Engineer: The target is a DUF2283 domain-containing protein from Bacteria.
Target sequence: MKPQVKYNKNSNILSIKLSKKKSVDSEIKGNIVIDFDENGEIVNIEIMKINLNEFAKIQKLASLRDLVKV
Starting binder, a nanobody numbered sequentially along its chain: QVQLQESGGGLVQAGGSLRLSCAASGSLVSNGVMTWYRQAPGKQREWVATMLFGGIISYASSVEGRFTLSRDNAKNTVYLQMNSLKPEDTAVYYCNLLLRGKDYWGQGTQVTVSS

Structure prediction before any mutation:
């Protein structure tokens, strides 16, 4: 599936969904939470403490969206 | 098999700079999530910085503005440029690659900052 980016301004969390599969495990890297399926593939990435200005900068990363498609 | 090798540590005076390298084999660094941690004697391991695939980077507040992550895909290597070093940056620095649900660790490289 294509990566789906959602921003929740009330919680300041940016989510990047990479798969529709069920998450069964997570790892935390500072303000980043990475969710995995049962095969160890990444299904979702959550970046916490992202304000609107930081989110706007991430949305302008066109090359990031192209890299994530692969 | 995935292997990581840190290098670039050493002794430096406060205010100085070092560049740490994390060279990977057995997989591309661009396929996973690269993280630097550090651990000082008698302390818990501390998260320093993470680079997601695609180039999104996050830093711990204690190092933001002084440390910079970068990547050289041709050399399959991630760098941690450490500027304005302080004695409290003294630690063993570890790189970690998170790939397909597994964490791969390097051996660590010692950084010592003298006052």
């Amino acid at each position: 599936m294509k990566p789906q980016v959602k921003y929740n301004k009330n919680s300041n969390i940016l989510s990047i969904k990479l798969s529709k599969k069920k998450s069964v495990d997570s790892e935390i890297k500072g303000n980043i939470v990475i969710d995995f399926d049962e095969n160890g593939e990444i299904v979702n990435i959550e970046i916490m403490k992202i304000n609107l200005n930081e989110f706007a900068k991430i949305q302008k990363l066109a090359s990031l969206r192209d890299l994530v498609k692969v | 098999q995935v292997q990581l090798q840190e290098s670039g540590g050493g002794l430096v005076q406060a205010g100085g700079s070092l560049r740490l390298s994390c060279a990977a084999s057995g997989s591309l660094v661009s396929n996973g999530v690269m993280t630097w941690y550090r651990q000082a004697p008698g302390k818990q391991r501390e998260w320093v910085a993470t680079m997601l695939f695609g180039g999104i980077i996050s830093y711990a507040s204690s190092v933001e503005g002084r440390f910079t992550l970068s990547r050289d895909n041709a050399k399959n290597t991630v760098y941690l440029q450490m500027n304005s070093l302080k004695p409290e940056d003294t630690a063993v620095y570890y790189c970690n690659l998170l790939l397909r649900g597994k964490d791969y660790w390097g051996q660590g490289t010692q950084v010592t900052v003298s006052s």

Analyst: The structures here are computed, and so is every change in binding; none of it has been measured.

Engineer: Could F53D give the binder a tighter hold on the target?

Analyst: No, a looser hold is predicted, so the starting design remains the best design so far. Phe53 sits in CDR2, the binder's second loop, where its ring rests against the target's Leu18, Ile42, Ile45 and Val68. With Asp53 the model offers no placement to trust, so its new contacts can't be read. A likely reason is that a negative charge is poorly suited to such a greasy patch.

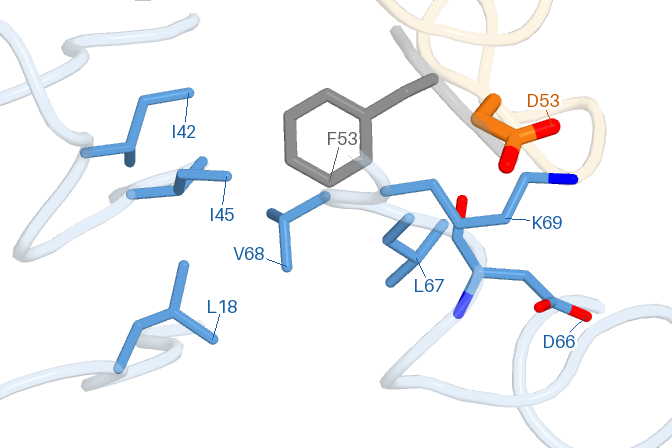
Close-up of F53D, with the old side chain in gray, the new one in orange and target residues including Leu18, Ile42, Ile45 and Val68 in blue. Only one of the repeated predictions is pictured each time, with dashes for its possible hydrogen bonds; some don't hold up in repeat predictions, and the text doesn't count them.

Engineer: The next step pairs F53L with L98I, a residue in CDR3, the third loop. Tell me whether the pair leaves the binder binding the target better or worse than the best design so far.

Analyst: Worse, by prediction, and the starting design stays in place. Phe53 has the greasy contacts just described, while the binder's Leu98 lies against the target's Glu27, Lys29 and Phe36. Neither new side chain gets a reliable placement. Both mutations keep the side chain greasy, so lost polarity can't be the explanation. Shape may matter, but the contacts don't settle it, and the step can't say which mutation does the harm.

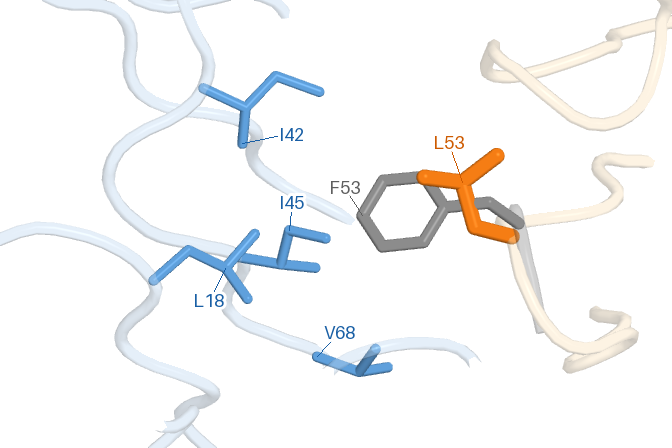
Close-up of F53L laid onto the earlier design's pose, with the target's Leu18, Ile42, Ile45 and Val68.

Engineer: Is F53P together with R100K an upgrade over the best design so far for binding?

Analyst: Yes, it's a predicted upgrade, and both mutations are carried forward. In CDR2, Pro53 gives up the broad greasy contact of Phe53 and rests on the target's Leu67 instead. In CDR3, Arg100 only grazes the target's Gly40 and Glu41, whereas Lys100 lies against Glu41 and forms a salt bridge with it. That pairing of opposite charges may help, but Arg is positive too, and the two mutations arrive together, so neither earns the credit alone.

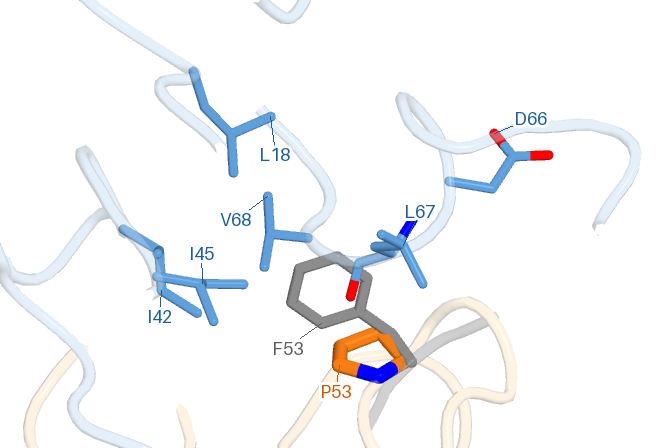
Close-up of F53P, with target residues including Leu18, Ile42, Ile45 and Leu67.

Engineer: Starting from that design, is it true that K100V with D103Y would leave binding to the target unaffected?

Analyst: No, binding is predicted to drop sharply, and the pair is not kept. Both residues are in CDR3. Lys100 has its salt bridge with the target's Glu41. Asp103 has one with the target's Lys29, although it also sits near Glu27, which carries the same negative charge. The model can't place Val100 or Tyr103 with confidence. Each mutation removes a charge that has an opposite partner on the target, which may contribute to the loss, but the two effects can't be separated.

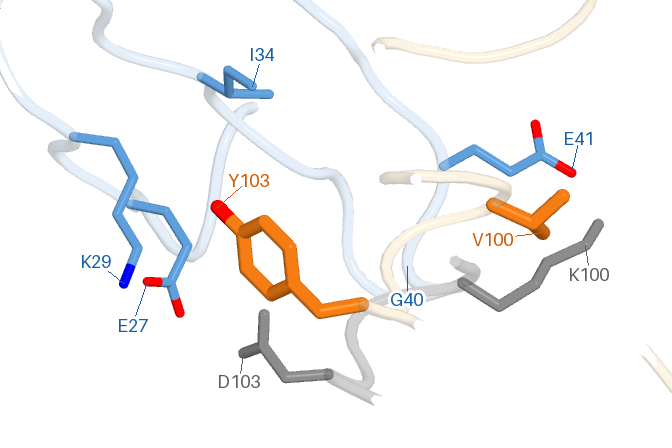
Close-up of K100V and D103Y, with the target's Glu27, Lys29, Ile34, Gly40 and Glu41.

Engineer: Is binding lost with S58V, in CDR2?

Analyst: No, it's gained, according to the prediction, and S58V joins the best design so far. Ser58 hydrogen-bonds to the target's Asn31 and touches Ile32. Val58 gives up that hydrogen bond but nestles against both Ile32 and Ile47. The change has costs elsewhere: the binder's Tyr37 loses a hydrogen bond to Lys29, Thr50 loses its contact with Lys29, and Ile56 loses Ile47. The inference is that a greasy side chain suits the two isoleucines well enough to outweigh this.

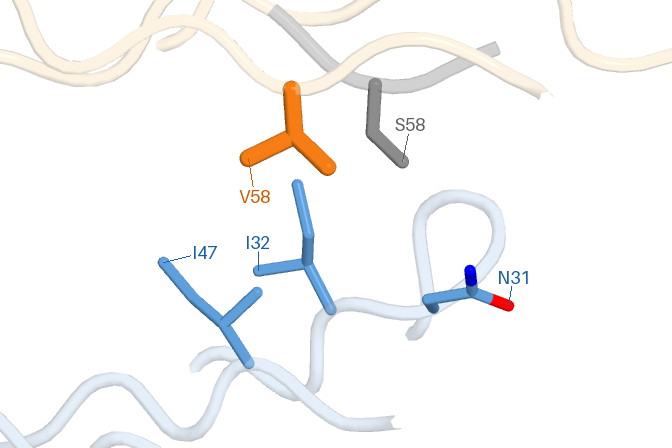
Close-up of S58V, with the target's Asn31, Ile32 and Ile47.

Engineer: Will the target be bound less tightly after K100R?

Analyst: No, about equally tightly, on the model's estimate, so the best design so far keeps Lys100. Lys100 holds a salt bridge with the target's Glu41. Arg100 loses it and only skims Asn39, Gly40 and Glu41. Since Arg keeps the positive charge, a general attraction to Glu41 may persist without a close pairing. The result also suggests that this particular salt bridge isn't decisive.

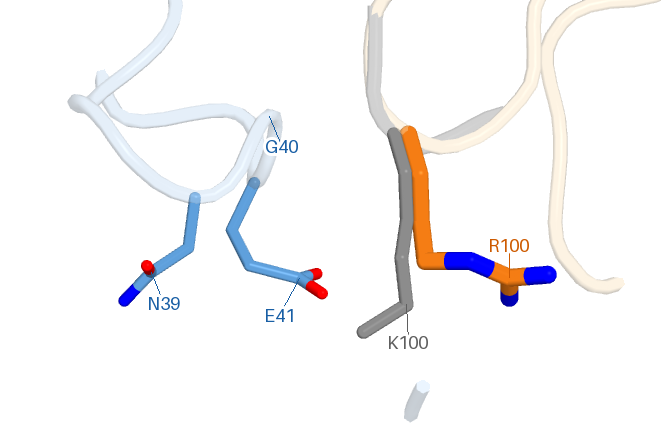
Close-up of K100R, with the target's Asn39, Gly40 and Glu41.

Engineer: Could I57T, in CDR2, give the binder a tighter hold on the target?

Analyst: No, the hold is expected to stay similar, and the mutation isn't adopted. Ile57 has no lasting contact with the target, and neither does Thr57. Swapping a greasy side chain for a smaller, more polar one probably matters little where the target isn't being touched.

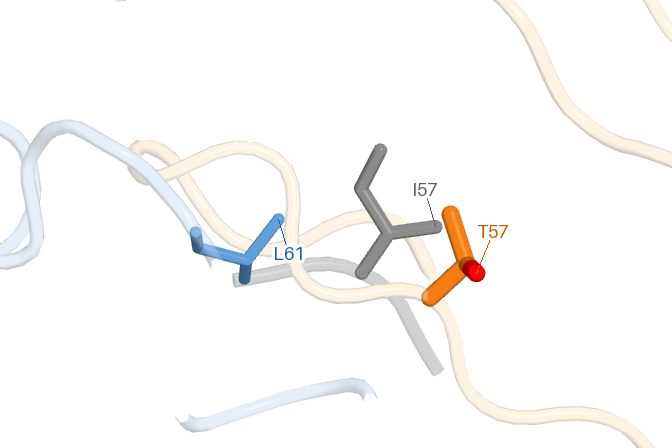
Close-up of I57T, with the target's Leu61.

Engineer: Now K100S and D103R, both in CDR3. Tell me whether they leave the binder binding the target better or worse than the best design so far.

Analyst: Much worse, in the prediction, so the design is unchanged. Before the step, Lys100 pairs with the target's Glu41, and Asp103 pairs with Lys29 while sitting uneasily near Glu27. Neither Ser100 nor Arg103 has a dependable modelled position. Arg103 would bring a positive charge to the neighborhood of the target's Lys29, a plausible source of repulsion, though Glu27 could offset some of it. Ser100 also gives up a charge, so the blame stays shared.

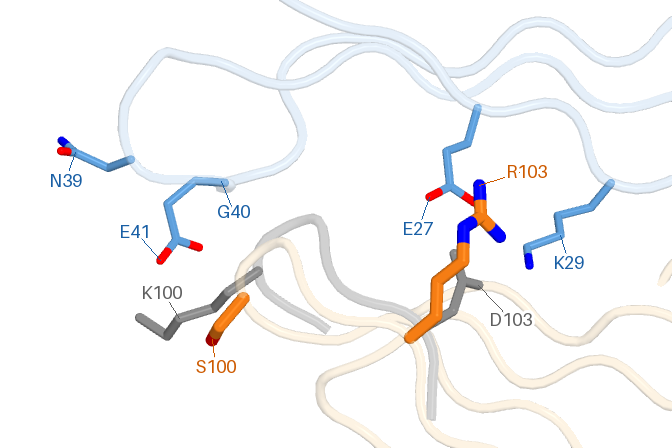
Close-up of K100S and D103R laid onto the earlier design's pose, with the target's Glu27, Lys29, Asn39, Gly40 and Glu41.

Engineer: Is I57L with D103T an upgrade over the best design so far for binding?

Analyst: No, it's a predicted downgrade, and neither mutation is kept. Residue 57 has no steady contact with the target as Ile or as Leu. At 103, Asp gives up its salt bridge with the target's Lys29, and Thr merely grazes Glu27. Other parts of CDR2 gain contacts, Pro53 with the target's Val70 and Ile56 with Leu61, yet these don't rescue the prediction. Thr's lack of charge may be part of the problem, but the step doesn't isolate it.

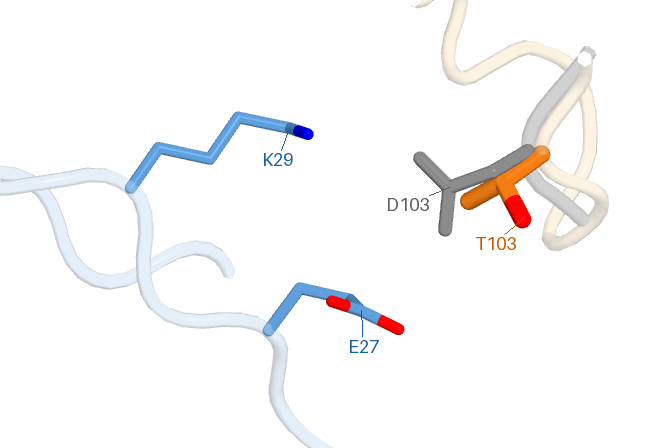
Close-up of D103T, with the target's Glu27 and Lys29.

Engineer: Is it true that L52N, in CDR2, plus L98K, in CDR3, would leave binding to the target unaffected?

Analyst: No, a large drop in binding is predicted, and the pair is left out. Leu52 rests on the target's Ile32 and Ile45, and Leu98 on Glu27, Lys29 and Phe36. The model finds no convincing position for either replacement. Both mutations put a polar or charged group where a greasy one sits, which probably suits these surfaces badly. How much each contributes is unknown.

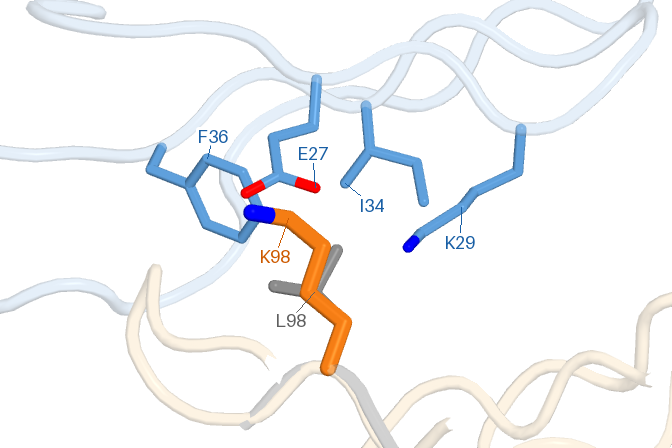
Close-up of L98K laid onto the earlier design's pose, with the target's Glu27, Lys29, Ile34 and Phe36.

Engineer: Is binding lost with L98H alone?

Analyst: Yes, binding declines a great deal in the prediction, so Leu98 stays. This time position 98 is tested by itself. His98 still meets the target's Glu27 and Phe36 but loses Lys29, and the binder's Asp103 loses its salt bridge with that same lysine. Val33 gains contact with Lys29, and Leu52 with Ile34, without making up the difference. A likely reason is that His is more polar than Leu and so a poorer match for this partly greasy site.

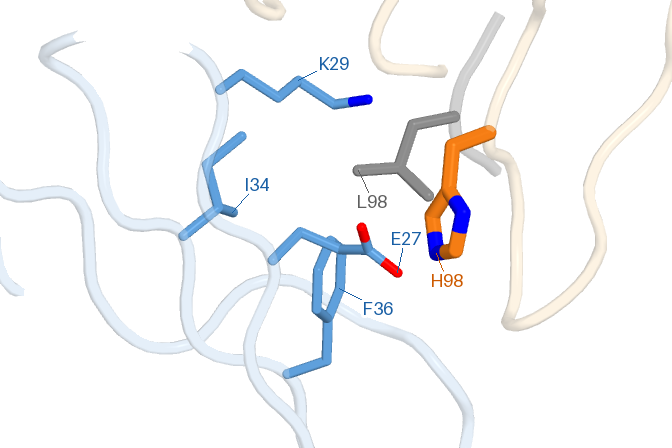
Close-up of L98H, with the target's Glu27, Lys29, Ile34 and Phe36.

Engineer: Will the target be bound less tightly after G54K, in CDR2?

Analyst: No, about equally tightly, as modelled, and Gly54 is retained. Gly54 has only a glancing contact with the target's Leu67. Lys54 reaches Ser63 and Leu64, and its backbone hydrogen-bonds to Ser63. Leu52 also gains contact with Ile34, and Ile56 with Leu61. The contacts don't explain why these additions bring no predicted benefit; a longer list of contacts is no guarantee of stronger binding.

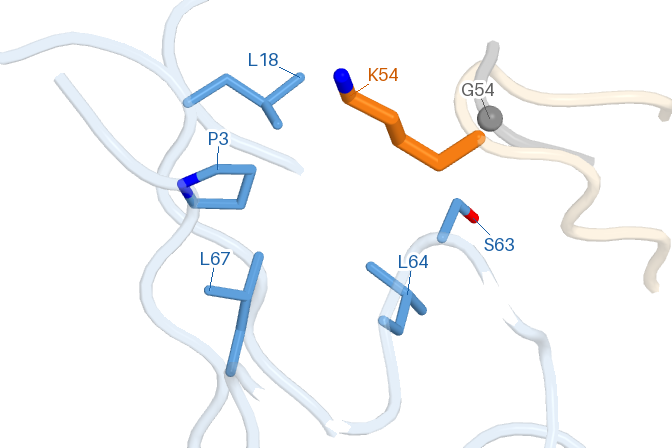
Close-up of G54K, with target residues including Ser63, Leu64 and Leu67.

Engineer: Could T35F, in CDR1, the first loop, give the binder a tighter hold on the target?

Analyst: No, a far looser hold is predicted, and Thr35 remains. Thr35 makes only slight contact with the target's Lys29. Phe35 has no position the model can vouch for. Phe is much larger than Thr, so the likeliest reading is that this spot lacks room for it.

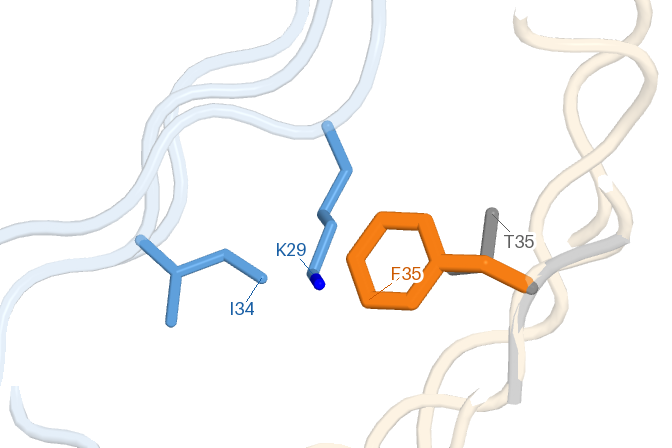
Close-up of T35F laid onto the earlier design's pose, with the target's Lys29 and Ile34.

Engineer: L99I and G101A come together in CDR3. Tell me whether they leave the binder binding the target better or worse than the best design so far.

Analyst: Better, by prediction, and both are carried forward. Residue 99 has no steady contact with the target before or after. At 101, Gly shares a backbone-to-backbone hydrogen bond with the target's Gly40; Ala gives that up and touches Phe36. Ala's small greasy side chain may suit that ring. The visible change is at 101, but L99I could still act indirectly, so the credit stays with the pair.

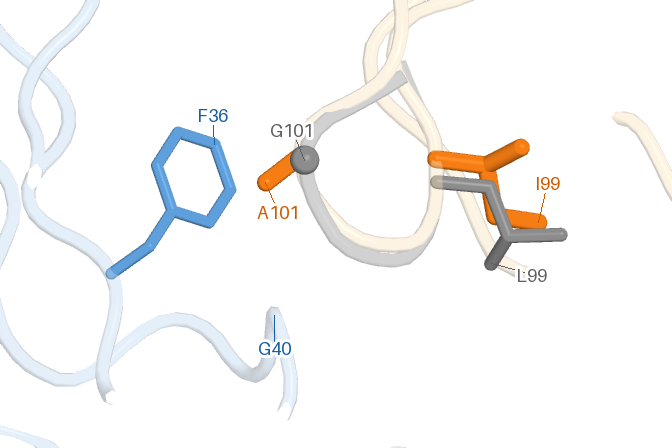
Close-up of L99I and G101A, with the target's Phe36 and Gly40.

Engineer: On that design, is G54K with I56V, both in CDR2, an upgrade for binding?

Analyst: No, it's a downgrade in the prediction, and neither is kept. Gly54 brushes the target's Ser63, Asp66 and Leu67; Lys54 shifts to equally faint contact with Pro3 and Leu18. Residue 56 rests on Ile58 as Ile or as Val. Val is smaller, so it may fill the space less well. G54K alone is predicted neutral on the earlier design, which casts some suspicion on I56V without proving it.

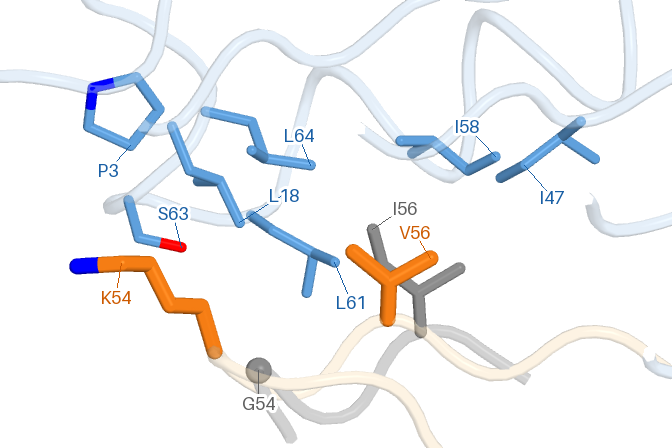
Close-up of G54K and I56V, with target residues including Pro3, Leu18, Ile58 and Ser63.

Engineer: Is it true that S30N, in CDR1, and P53V, in CDR2, would leave binding to the target unaffected?

Analyst: Yes, essentially unaffected, as far as the model can tell, and the best design so far stands. Residue 30 has no steady contact with the target as Ser or Asn. Pro53 lightly touches Ile42, Asp66 and Leu67, and Val53 has no lasting contact. So little is at stake at either position that a near-equal result is unsurprising.

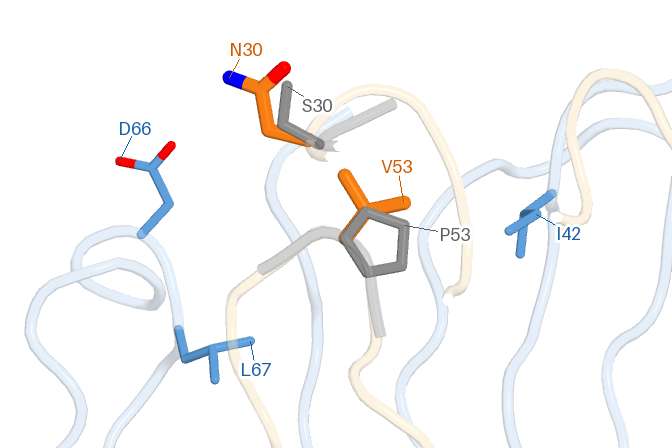
Close-up of S30N and P53V, with the target's Ile42, Asp66 and Leu67.

Engineer: Is binding lost with L28T, in CDR1, and D103N, in CDR3?

Analyst: No, it's preserved, by prediction, though not improved, so neither is adopted. Residue 28 has no steady contact with the target in either form. Asp103 has its salt bridge with Lys29 and its awkward closeness to Glu27. Asn103 hydrogen-bonds to both. Losing the attraction to Lys29 may be balanced by losing the repulsion from Glu27.

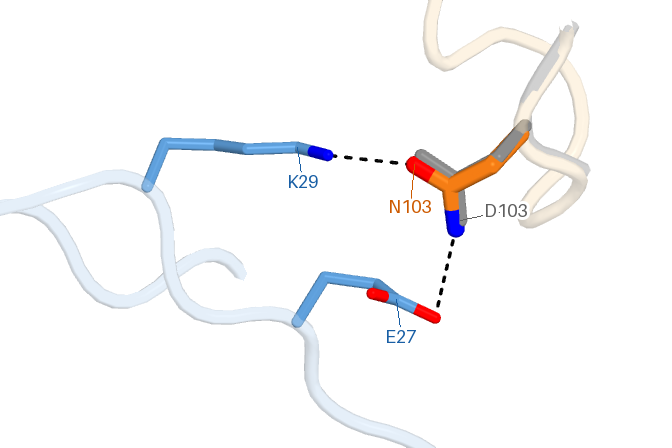
Close-up of D103N, with the target's Glu27 and Lys29.

Engineer: Which design is the overall best?

Analyst: The one carrying F53P, R100K, S58V, L99I and G101A. It is predicted to bind far better than the start, and its modelled interface deserves moderate confidence.
Final design: QVQLQESGGGLVQAGGSLRLSCAASGSLVSNGVMTWYRQAPGKQREWVATMLPGGIIVYASSVEGRFTLSRDNAKNTVYLQMNSLKPEDTAVYYCNLLIKAKDYWGQGTQVTVSS

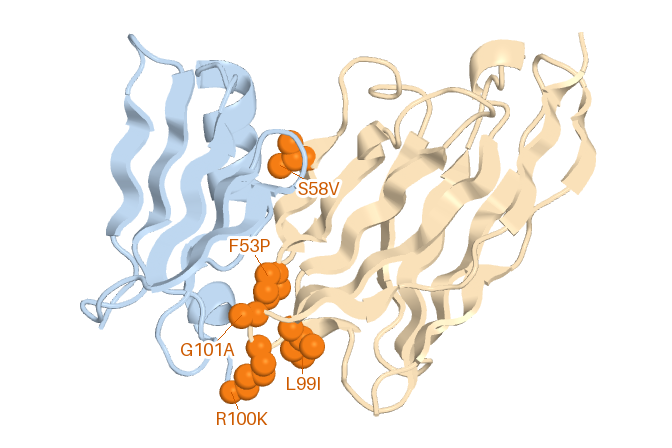
The whole final complex, with the target in pale blue, the binder in pale orange and the side chains that differ from the start as orange spheres.

Engineer: What does this target want from a binder?

Analyst: The predictions favor a greasy core with a few well-placed polar contacts around it. Leu98 is the clearest anchor, against the target's Glu27, Lys29 and Phe36: His alone is very costly there, and the steps that include Ile or Lys also do badly. Val58 suits Ile32 and Ile47 better than Ser does. Leu52 on Ile32 and Ile45, and Ile56 on Ile58, look worth keeping greasy and full-sized, though their replacements are tested only in pairs. Ala101, against Phe36, is favored along with Ile99.

At 100, a positive side chain near the target's Glu41 is the safe choice; Lys and Arg look equivalent. At 103, Asp or Asn can engage both Glu27 and Lys29, while Thr, Tyr and Arg appear only in losing pairs.

What to avoid is a negative charge at 53, where Pro and Val both seem acceptable, and a bulky ring at 35. Positions 28, 30 and 57 barely meet the target, so changes there promise little. One loose end is the binder's framework residue Glu64, which sits near the target's Glu54, a pairing of like charges that no step examines.